Designing a minibinder against the acetylase RimI: a walk through the edits

Our target is RimI from Bacillaceae, the enzyme that acetylates ribosomal protein S18, and here is its sequence, possibly one domain of the whole: MLDFRIEKITNLASIDLTLLMKESNENGFRFTERLVNDFINGKNTFNQRGEGFYGVFNEEGVIIAIGGINIDPFANDPQIGRIRRFYVLKEYRRKGIGRFLINKILFDARKTFKEVVLHTETEDADQFYTSLGFSKSTSYQNSTHHIKLKLFMQKLYNPE
Our starting binder is a 66-residue minibinder: MEEEIEKLYEELKKEYKPNLAKVVRNIFLDDYRETKGKKFPGSPEYMEELKEYAKMFLSHPEFRKQ

Backbone model:
């Protein structure tokens, strides 16, 4: 239903991702195994300045959506973040959960990043991100969309 | 500022489902507490930004009361 919790996840290994992994693999999205392996071996724990990994949980405590943000590895600029590993279970789509999750990620990202980029290839994803304020752009390597965050950390920490 | 966030939460509950208004309140409280004294000490501009962010978080038809 619409009762959900959103949490920043600090120990991905402690989260039961079985349903997400099963569904994503059945639909050709095999990134969940790489996500778990990269976390466990320390390759990517979403722990650099400004990074984070998030989960959405239903009333029963089952994780029903995930998404994260890394410093963009292609831009050589720590103020550019990249959304990665975004997935919402089919049963929970079109209920605003994905929108809420991305907005939470962007809300936190404003503290560190000036801009957020991502790569997607489907028309549905294009429409989704465009509706959130992303623009289509090839300005950044390996990116299809970007959004400039209006709040700057400098403005917030720079009293007159 | 925490009192102003609670007032915003009470306003949000009038239009939006209470659980989702609560999630937004908690996001704003955590943000304020994490950055207290650096970002948000009582600025009128900050409360207007929070109101805009609340609309952003709750801009889906499924979040409104029936």
């Amino acid at each position: 239903m619409l009762d959900f919790r959103i949490e920043k996840i600090t120990n991905l290994a402690s989260i039961d991702l079985t349903l997400l992994m099963k569904e994503s693999n059945e639909n050709g999205f095999r990134f969940t195994e790489r996500l778990v392996n990269d976390f466990i071996n320390g390759k990517n724990t979403f722990n650099q300045r400004g990074e984070g990994f998030y989960g959405v949980f239903n009333e029963e405590g089952v994780i029903i959506a995930i998404g994260g943000i890394n410093i963009d590895p292609f831009a050589n600029d720590p103020q550019i973040g990249r959304i990665r590993r975004f997935y919402v279970l089919k049963e929970y789509r079109r209920k605003g959960i994905g929108r809420f999750l991305i907005n939470k990620i962007l809300f936190d990202a404003r503290k560190t990043f000036k801009e957020v980029v991502l790569h997607t290839e489907t028309e549905d994803a294009d429409q989704f991100y465009t509706s959130l304020g992303f623009s289509k752009s090839t300005s950044y390597q390996n990116s299809t969309h970007h959004i400039k965050l209006k709040l700057f950390m400098q403005k917030l920490y720079n009293p007159e | 500022m925490e009192e102003e966030i609670e007032k915003l939460y009470e306003e949000l509950k009038k239009e939006y489902k209470p659980n989702l208004a609560k999630v937004v309140r908690n996001i704003f409280l955590d943000d304020y507490r994490e950055t207290k004294g650096k970002k948000f000490p009582g600025s009128p501009e900050y409360m207007e930004e929070l109101k805009e962010y609340a609309k952003m978080f709750l801009s889906h038809p499924e979040f409104r009361k029936q």

The site is a long target helix, R99 to K111, with F100 and F107 as its greasy landmarks and K104, R110 and K111 supplying positive charge. Beside it lie the N-terminal stretch M1 to I6, the loop R94 to G96, and a patch from F152 to Y157. The binder lays helix 2 and helix 3 against the long helix, and its end loop reaches R94 to G96. Everything here, complexes and verdicts alike, is computed, with binding judged from modelled structures and never measured. Each round edits the parent sequence, our best design so far. Try guessing before each verdict.

Round one edits K39L, F57L and F63I. In the parent sequence, K39, in a loop, touches Y157; F57, on helix 3, covers F100, N103, K104 and F107; F63, in the end loop, meets L2, G96 and F100. The binder bearing all three is predicted to engage the target far less tightly than the parent does, so the parent stays. The model finds no reliable placement. Perhaps losing two aromatic rings strips away too much contact.

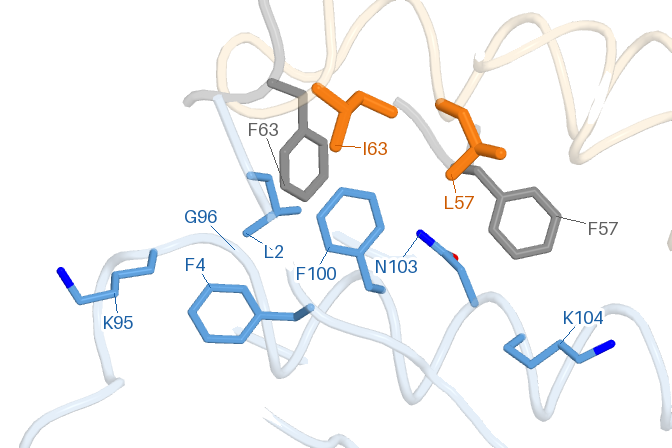
Close-up of F63I and F57L, old side chains gray and new ones orange, with target residues L2, F4, K95, G96, F100, N103 and K104 in blue. Each close-up shows one of several predicted models, with close polar atoms joined by dashes; the description keeps to bonds found in a majority of the models.

Round two edits I27D and Y53W. I27, mid helix 2, sits on F100, K104 and F107; Y53, on helix 3, rests on F107 and R110. Predicted effect on the binder's hold: far looser, and the parent stays. No trustworthy pose emerges. A likely culprit is the charge D27 brings to a greasy spot, though the edits came together.

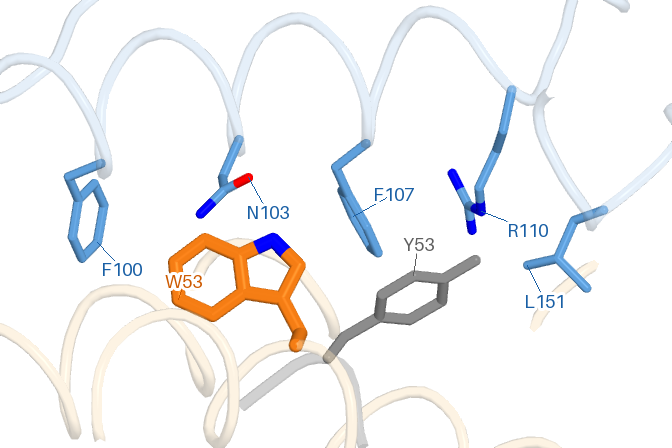
Close-up of Y53W, laid onto the earlier design's pose, with target residues F100, N103, F107, R110 and L151.

Round three edits N19M and F57L. N19, at the start of helix 2, hydrogen-bonds to D3, and F57 we have met. It seems that this variant binds about as strongly as the parent, by prediction, so the parent stays. M19 still touches D3 without the hydrogen bond, and L57 keeps F100, N103 and K104 but loses F107. New contacts from K17 and L20 to M1, and from F40 to M153, may make up the difference.

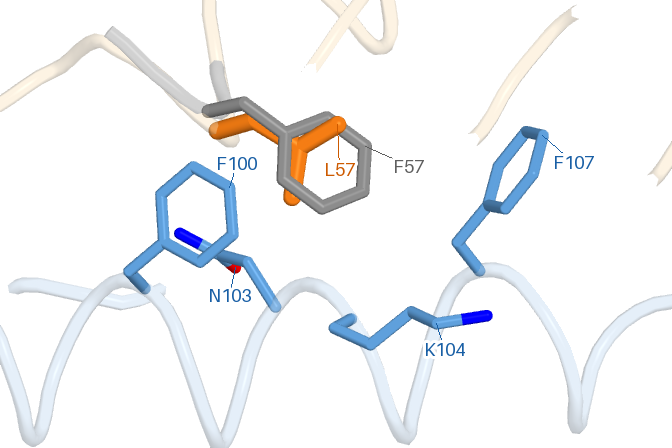
Close-up of F57L with target residues F100, N103, K104 and F107.

Round four keeps to familiar positions: N19M and I27S. Introducing the pair is predicted to lower affinity for the target by a large margin, and the parent stays. The placement is unreliable. N19M was tolerated alongside F57L, so suspicion falls on I27S, which swaps a greasy side chain for a small polar one.

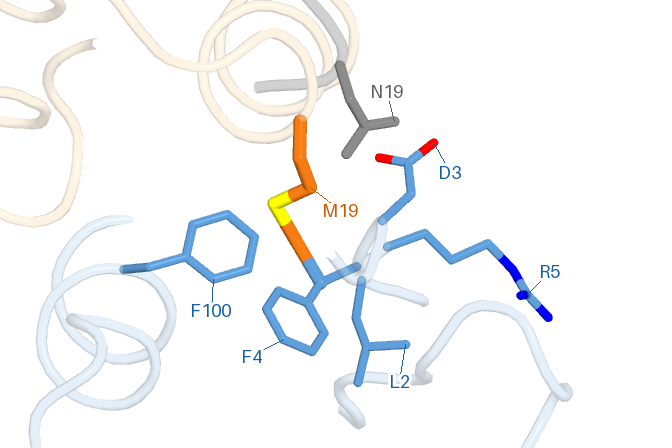
Close-up of N19M with target residues L2, D3, F4, R5 and F100.

Round five edits N19V, I27E and T35V. T35, near the end of helix 2, only just reaches Y157. Flag on this trio: a predicted affinity loss, plain rather than drastic, and the parent stays. E27 gains a salt bridge with K104 but gives up F100 and F107, while V19 has only slight contact with L2 and D3. V35 does better, meeting L156 and Y157. One salt bridge probably doesn't repay the lost greasy contact.

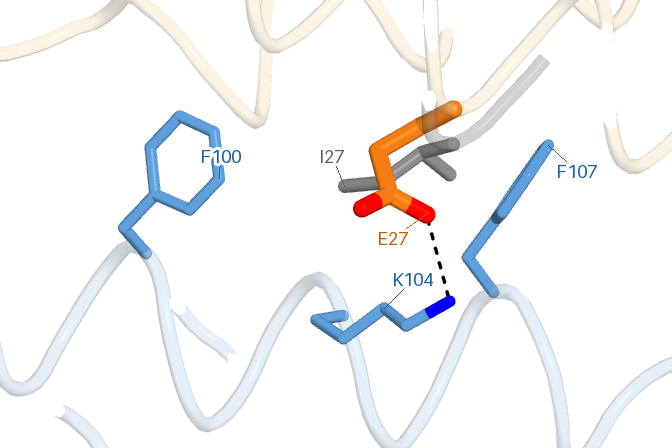
Close-up of I27E with target residues F100, K104 and F107.

Round six edits K38L, K39L and F57A. K38, in the loop after helix 2, has no lasting target contact; K39 touches Y157, and F57 covers the long helix. If the binder takes these on, its engagement will likely be badly impaired, the model says, and the parent stays. No dependable pose appears. Alanine leaves little side chain where F57 made broad contact, a plausible cause.

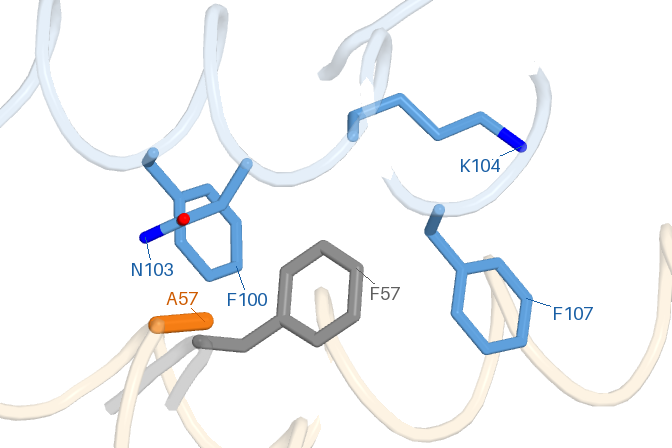
Close-up of F57A with target residues F100, N103, K104 and F107.

Round seven edits I27N and K38D. The binder bearing them is predicted to engage the target far less tightly than the parent, which stays. Again the pose can't be trusted. Asparagine is polar where isoleucine met F100 and F107, which may matter more than a change at K38, a residue without steady contact.

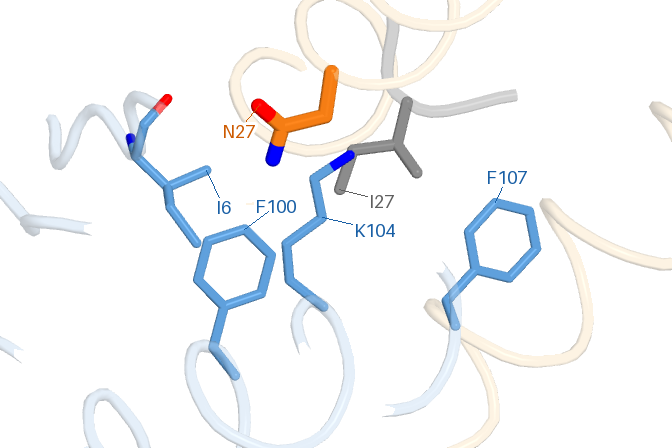
Close-up of I27N with target residues I6, F100, K104 and F107.

Round eight edits V24Y, E34D and T35M, all on helix 2. V24 sits on F100, E34 forms a salt bridge with K111, and T35 grazes Y157. Predicted effect on the hold: much looser; the parent stays. With no settled pose, we can only infer. Tyrosine may be too bulky at 24, and aspartate, though still negative, is shorter than glutamate.

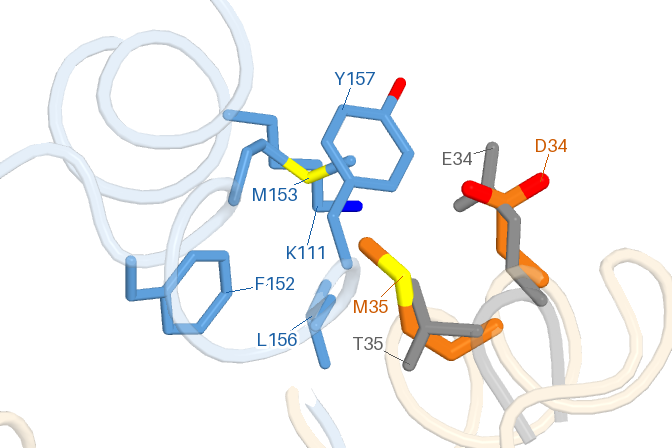
Close-up of T35M and E34D with target residues K111, F152, M153, L156 and Y157.

Round nine edits K17N, V23Q and F28M. K17, in the loop before helix 2, touches L2; V23 rests on F100, and F28 on F107. It seems that this variant binds far less strongly than the parent, by prediction, and the parent stays. The pose is unreliable, so blame can't be assigned. Losing the ring at F28 is one candidate.

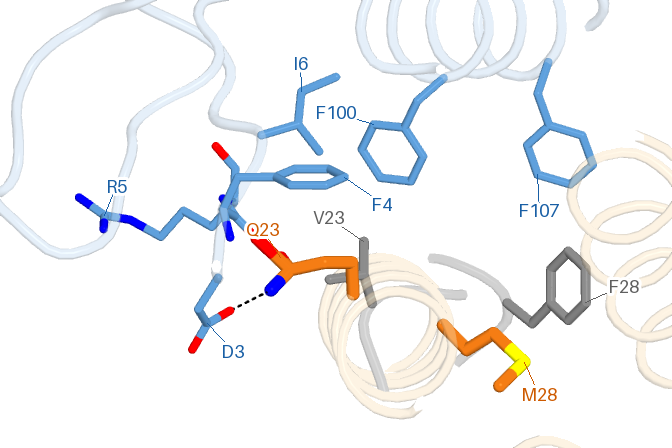
Close-up of V23Q and F28M with target residues D3, F4, R5, I6, F100 and F107.

Round ten edits E34W, Y53L and H60N. E34 pairs with K111, Y53 rests on F107 and R110, and H60, in the end loop, touches K95 and G96 and hydrogen-bonds to the backbone of G96. Introducing all three is predicted to lower affinity greatly; the parent stays. No firm pose results. The set removes a negative charge facing K111 and two rings, which may be too much together.

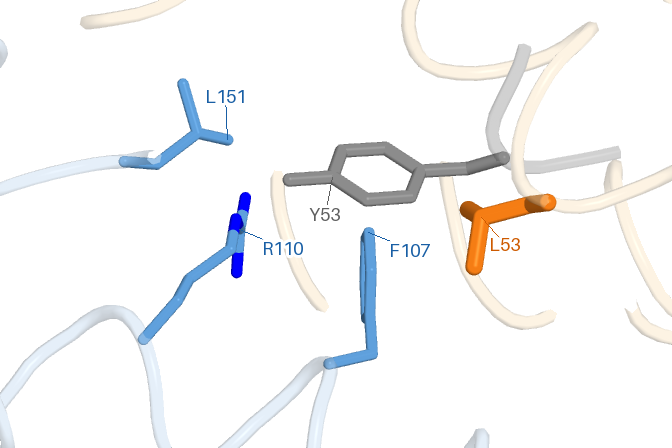
Close-up of Y53L, laid onto the earlier design's pose, with target residues F107, R110 and L151.

Round eleven edits V23I, D31N and F63Y. V23 meets F100; D31, on helix 2, touches F107 and forms salt bridges with R110 and K111; F63 meets L2, G96 and F100. Flag on this set: a large predicted affinity loss, and the parent stays. The pose is again in doubt. D31N looks the most telling, since asparagine has no charge to offer two basic residues.

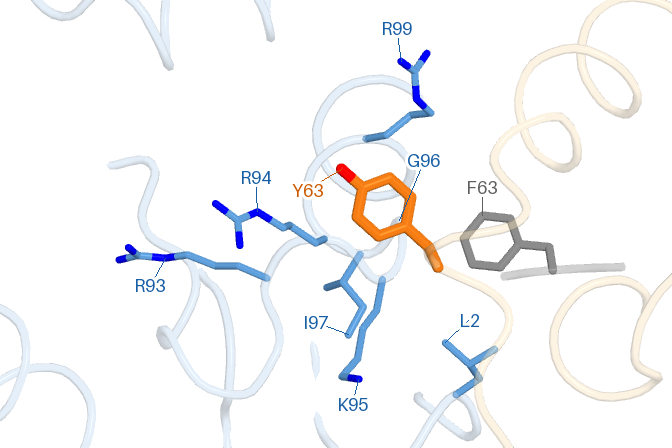
Close-up of F63Y, laid onto the earlier design's pose, with target residues L2, R93, R94, K95, G96, I97 and R99.

Round twelve edits E34F, K38F and F40Y. E34 pairs with K111, K38 has no steady partner, and F40, in the same loop as K38, just reaches L156. If the binder takes these on, its predicted engagement will likely be severely impaired; the parent stays. Without a credible pose, the best inference is that E34F costs the charge pairing with K111.

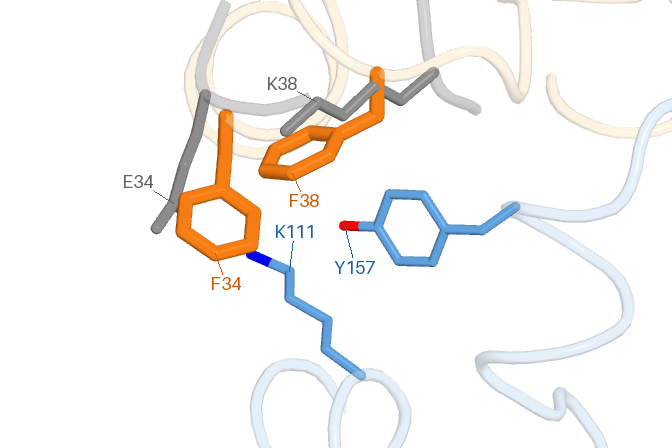
Close-up of E34F and K38F, laid onto the earlier design's pose, with target residues K111 and Y157.

Round thirteen edits Y53W and H60W. Y53 rests on F107 and R110; H60 touches K95 and G96, with its hydrogen bond to the G96 backbone. The binder bearing both is predicted to engage the target more tightly than the parent, so both edits carry forward. W53 adds L106, and W60 adds R94 and R99 while giving up the hydrogen bond. Broader aromatic contact probably outweighs that loss, and the loss of M56 on N103 and E62 on K95.

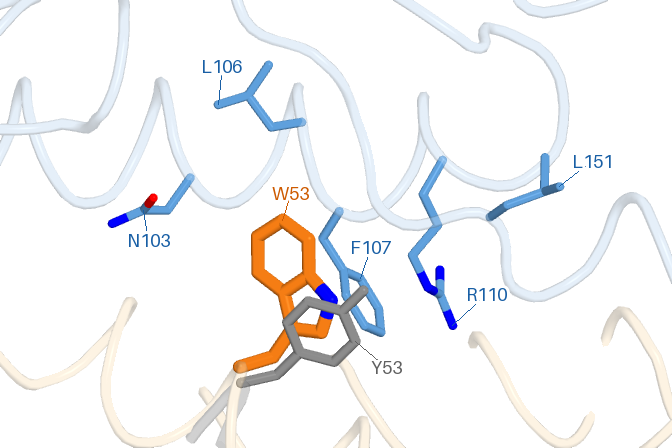
Close-up of Y53W with target residues N103, L106, F107, R110 and L151.

Round fourteen, on this new parent sequence, edits F40L and F57H. F40 now sits on L156, and F57 still covers F100, N103, K104 and F107. Predicted effect on the hold: far looser, and the parent stays. The binder shifts its pose. L40 touches L156 and Y157, but H57 keeps only N103, with a hydrogen bond. A smaller, more polar ring seems a poor trade for that greasy contact.

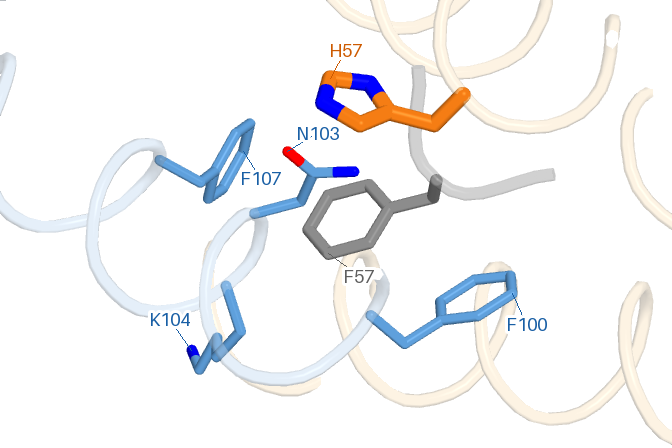
Close-up of F57H with target residues F100, N103, K104 and F107.

Round fifteen edits V23Y, F28Y and D31S. V23 meets F100, F28 meets F107, and D31 pairs with R110 and K111, though it also lies near the like-charged D108. It seems that this variant binds far less strongly than the parent, by prediction; the parent stays. The pose doesn't hold up. As with D31N, the charge facing R110 and K111 is gone, a likely contributor.

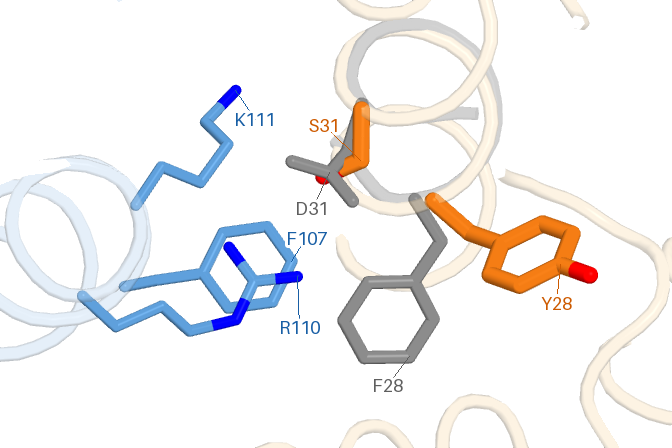
Close-up of D31S and F28Y, laid onto the earlier design's pose, with target residues F107, R110 and K111.

Round sixteen edits L20M, V23H and F57W. L20, on helix 2, touches F4; V23 and F57 keep their earlier partners. Introducing the trio is predicted to lower affinity sharply, and the parent stays. Yet M20 still meets F4, H23 hydrogen-bonds to D3 and to the F4 backbone, and W57 retains all of F57's contacts. N19 does lose a hydrogen bond to the L2 backbone, but the contacts don't really explain so large a drop.

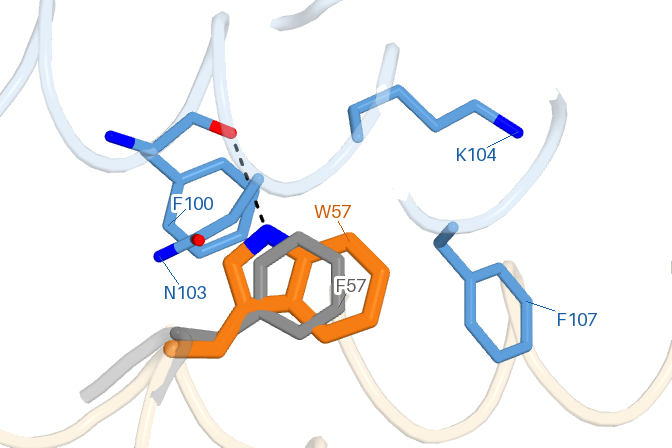
Close-up of F57W with target residues F100, N103, K104 and F107.

Round seventeen edits K39D and F57Y. K39 no longer has a steady contact in this parent, while F57 is as busy as ever. Flag on this pair: a large predicted affinity loss; the parent stays. No solid pose comes back. Tyrosine's added polar group may sit badly among greasy neighbors, but K39D came along too.

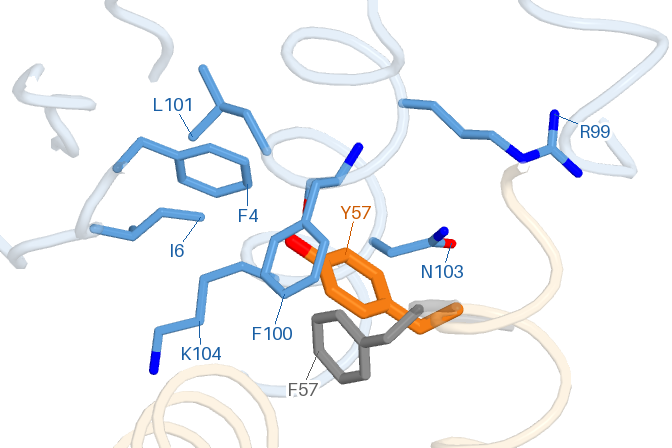
Close-up of F57Y, laid onto the earlier design's pose, with target residues F4, I6, R99, F100, L101, N103 and K104.

Round eighteen edits V23Q, F40Y and M56I. V23 rests on F100, F40 on L156, and M56, on helix 3, hydrogen-bonds to N103 through its own backbone. If the binder takes these on, its engagement will likely be enhanced, the model says, so all three carry forward. Q23 hydrogen-bonds to the backbone of F4 and I6 and touches R5; Y40 spreads over F152, M153 and L156; I56 keeps its backbone bond and adds side-chain contact with N103. These gains probably outweigh lost hydrogen bonds from N19 and S59.

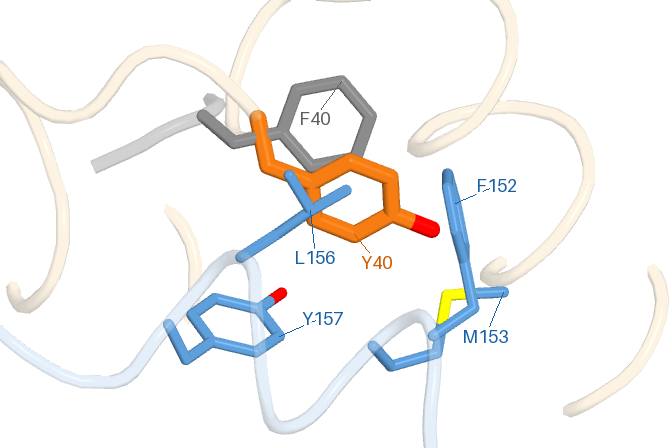
Close-up of F40Y with target residues F152, M153, L156 and Y157.

Round nineteen edits F57Y, W60E and F63W. F57 covers the long helix, W60 spans R94, K95, G96 and R99, and F63 meets M1, F4, G96 and F100. The binder bearing these is predicted to engage the target far less tightly than the parent, which stays. Y57 keeps every contact, and W63 loses only M1. E60 gains a salt bridge with R99 but drops R94 and K95, and I56 loses its backbone bond to N103. Those losses may contribute, though they hardly account for the whole fall.

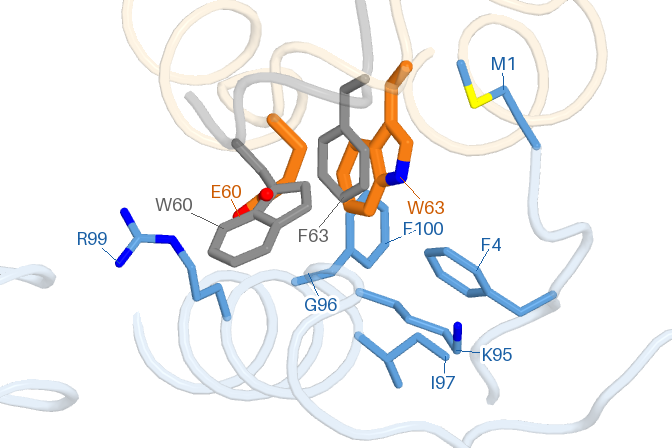
Close-up of F63W and W60E with target residues M1, F4, K95, G96, I97, R99 and F100.

That leaves the round-eighteen design as the best overall, predicted to bind far better than the start. It carries V23Q, F40Y, Y53W, M56I and H60W: MEEEIEKLYEELKKEYKPNLAKQVRNIFLDDYRETKGKKYPGSPEYMEELKEWAKIFLSWPEFRKQ

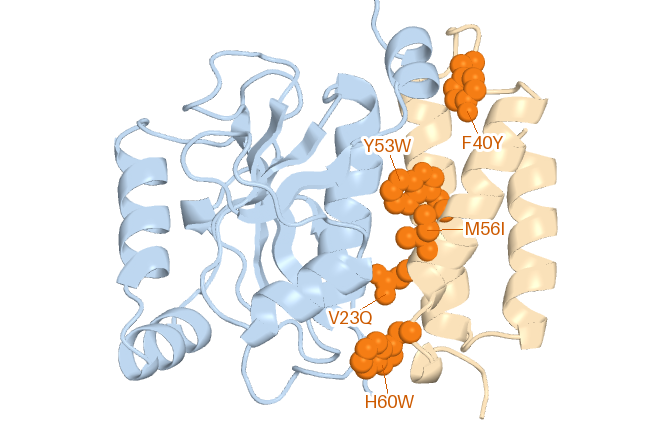
The whole final complex, target pale blue and binder pale orange, with the side chains that differ from the start as orange spheres.

So what does this target want from a binder? The predictions favor a greasy core on F100 and F107. Keep isoleucine at 27: D, S, N and E all came with losses, though always in company. Keep phenylalanine at 57; leucine once held level, while A, H, W and Y appeared only in losing sets. F28 and F63 also look best left alone, with the same caveat.

Around that core, the predictions favor negative charge facing R110 and K111, so hold D31 and E34. They favor tryptophan at 53 and 60, where broad rings cover F107, R110 and the R94 to R99 stretch; the two won together, so their shares are unknown. Tyrosine at 40 suits the F152 to L156 patch, and glutamine at 23 suits the exposed backbone of F4 and I6. Both also appeared in losing sets, so their value may depend on their companions.

What to avoid, on these predictions, is polar or charged side chains at 27, shrinking F57 to alanine, and trading W60's broad contact for a single salt bridge.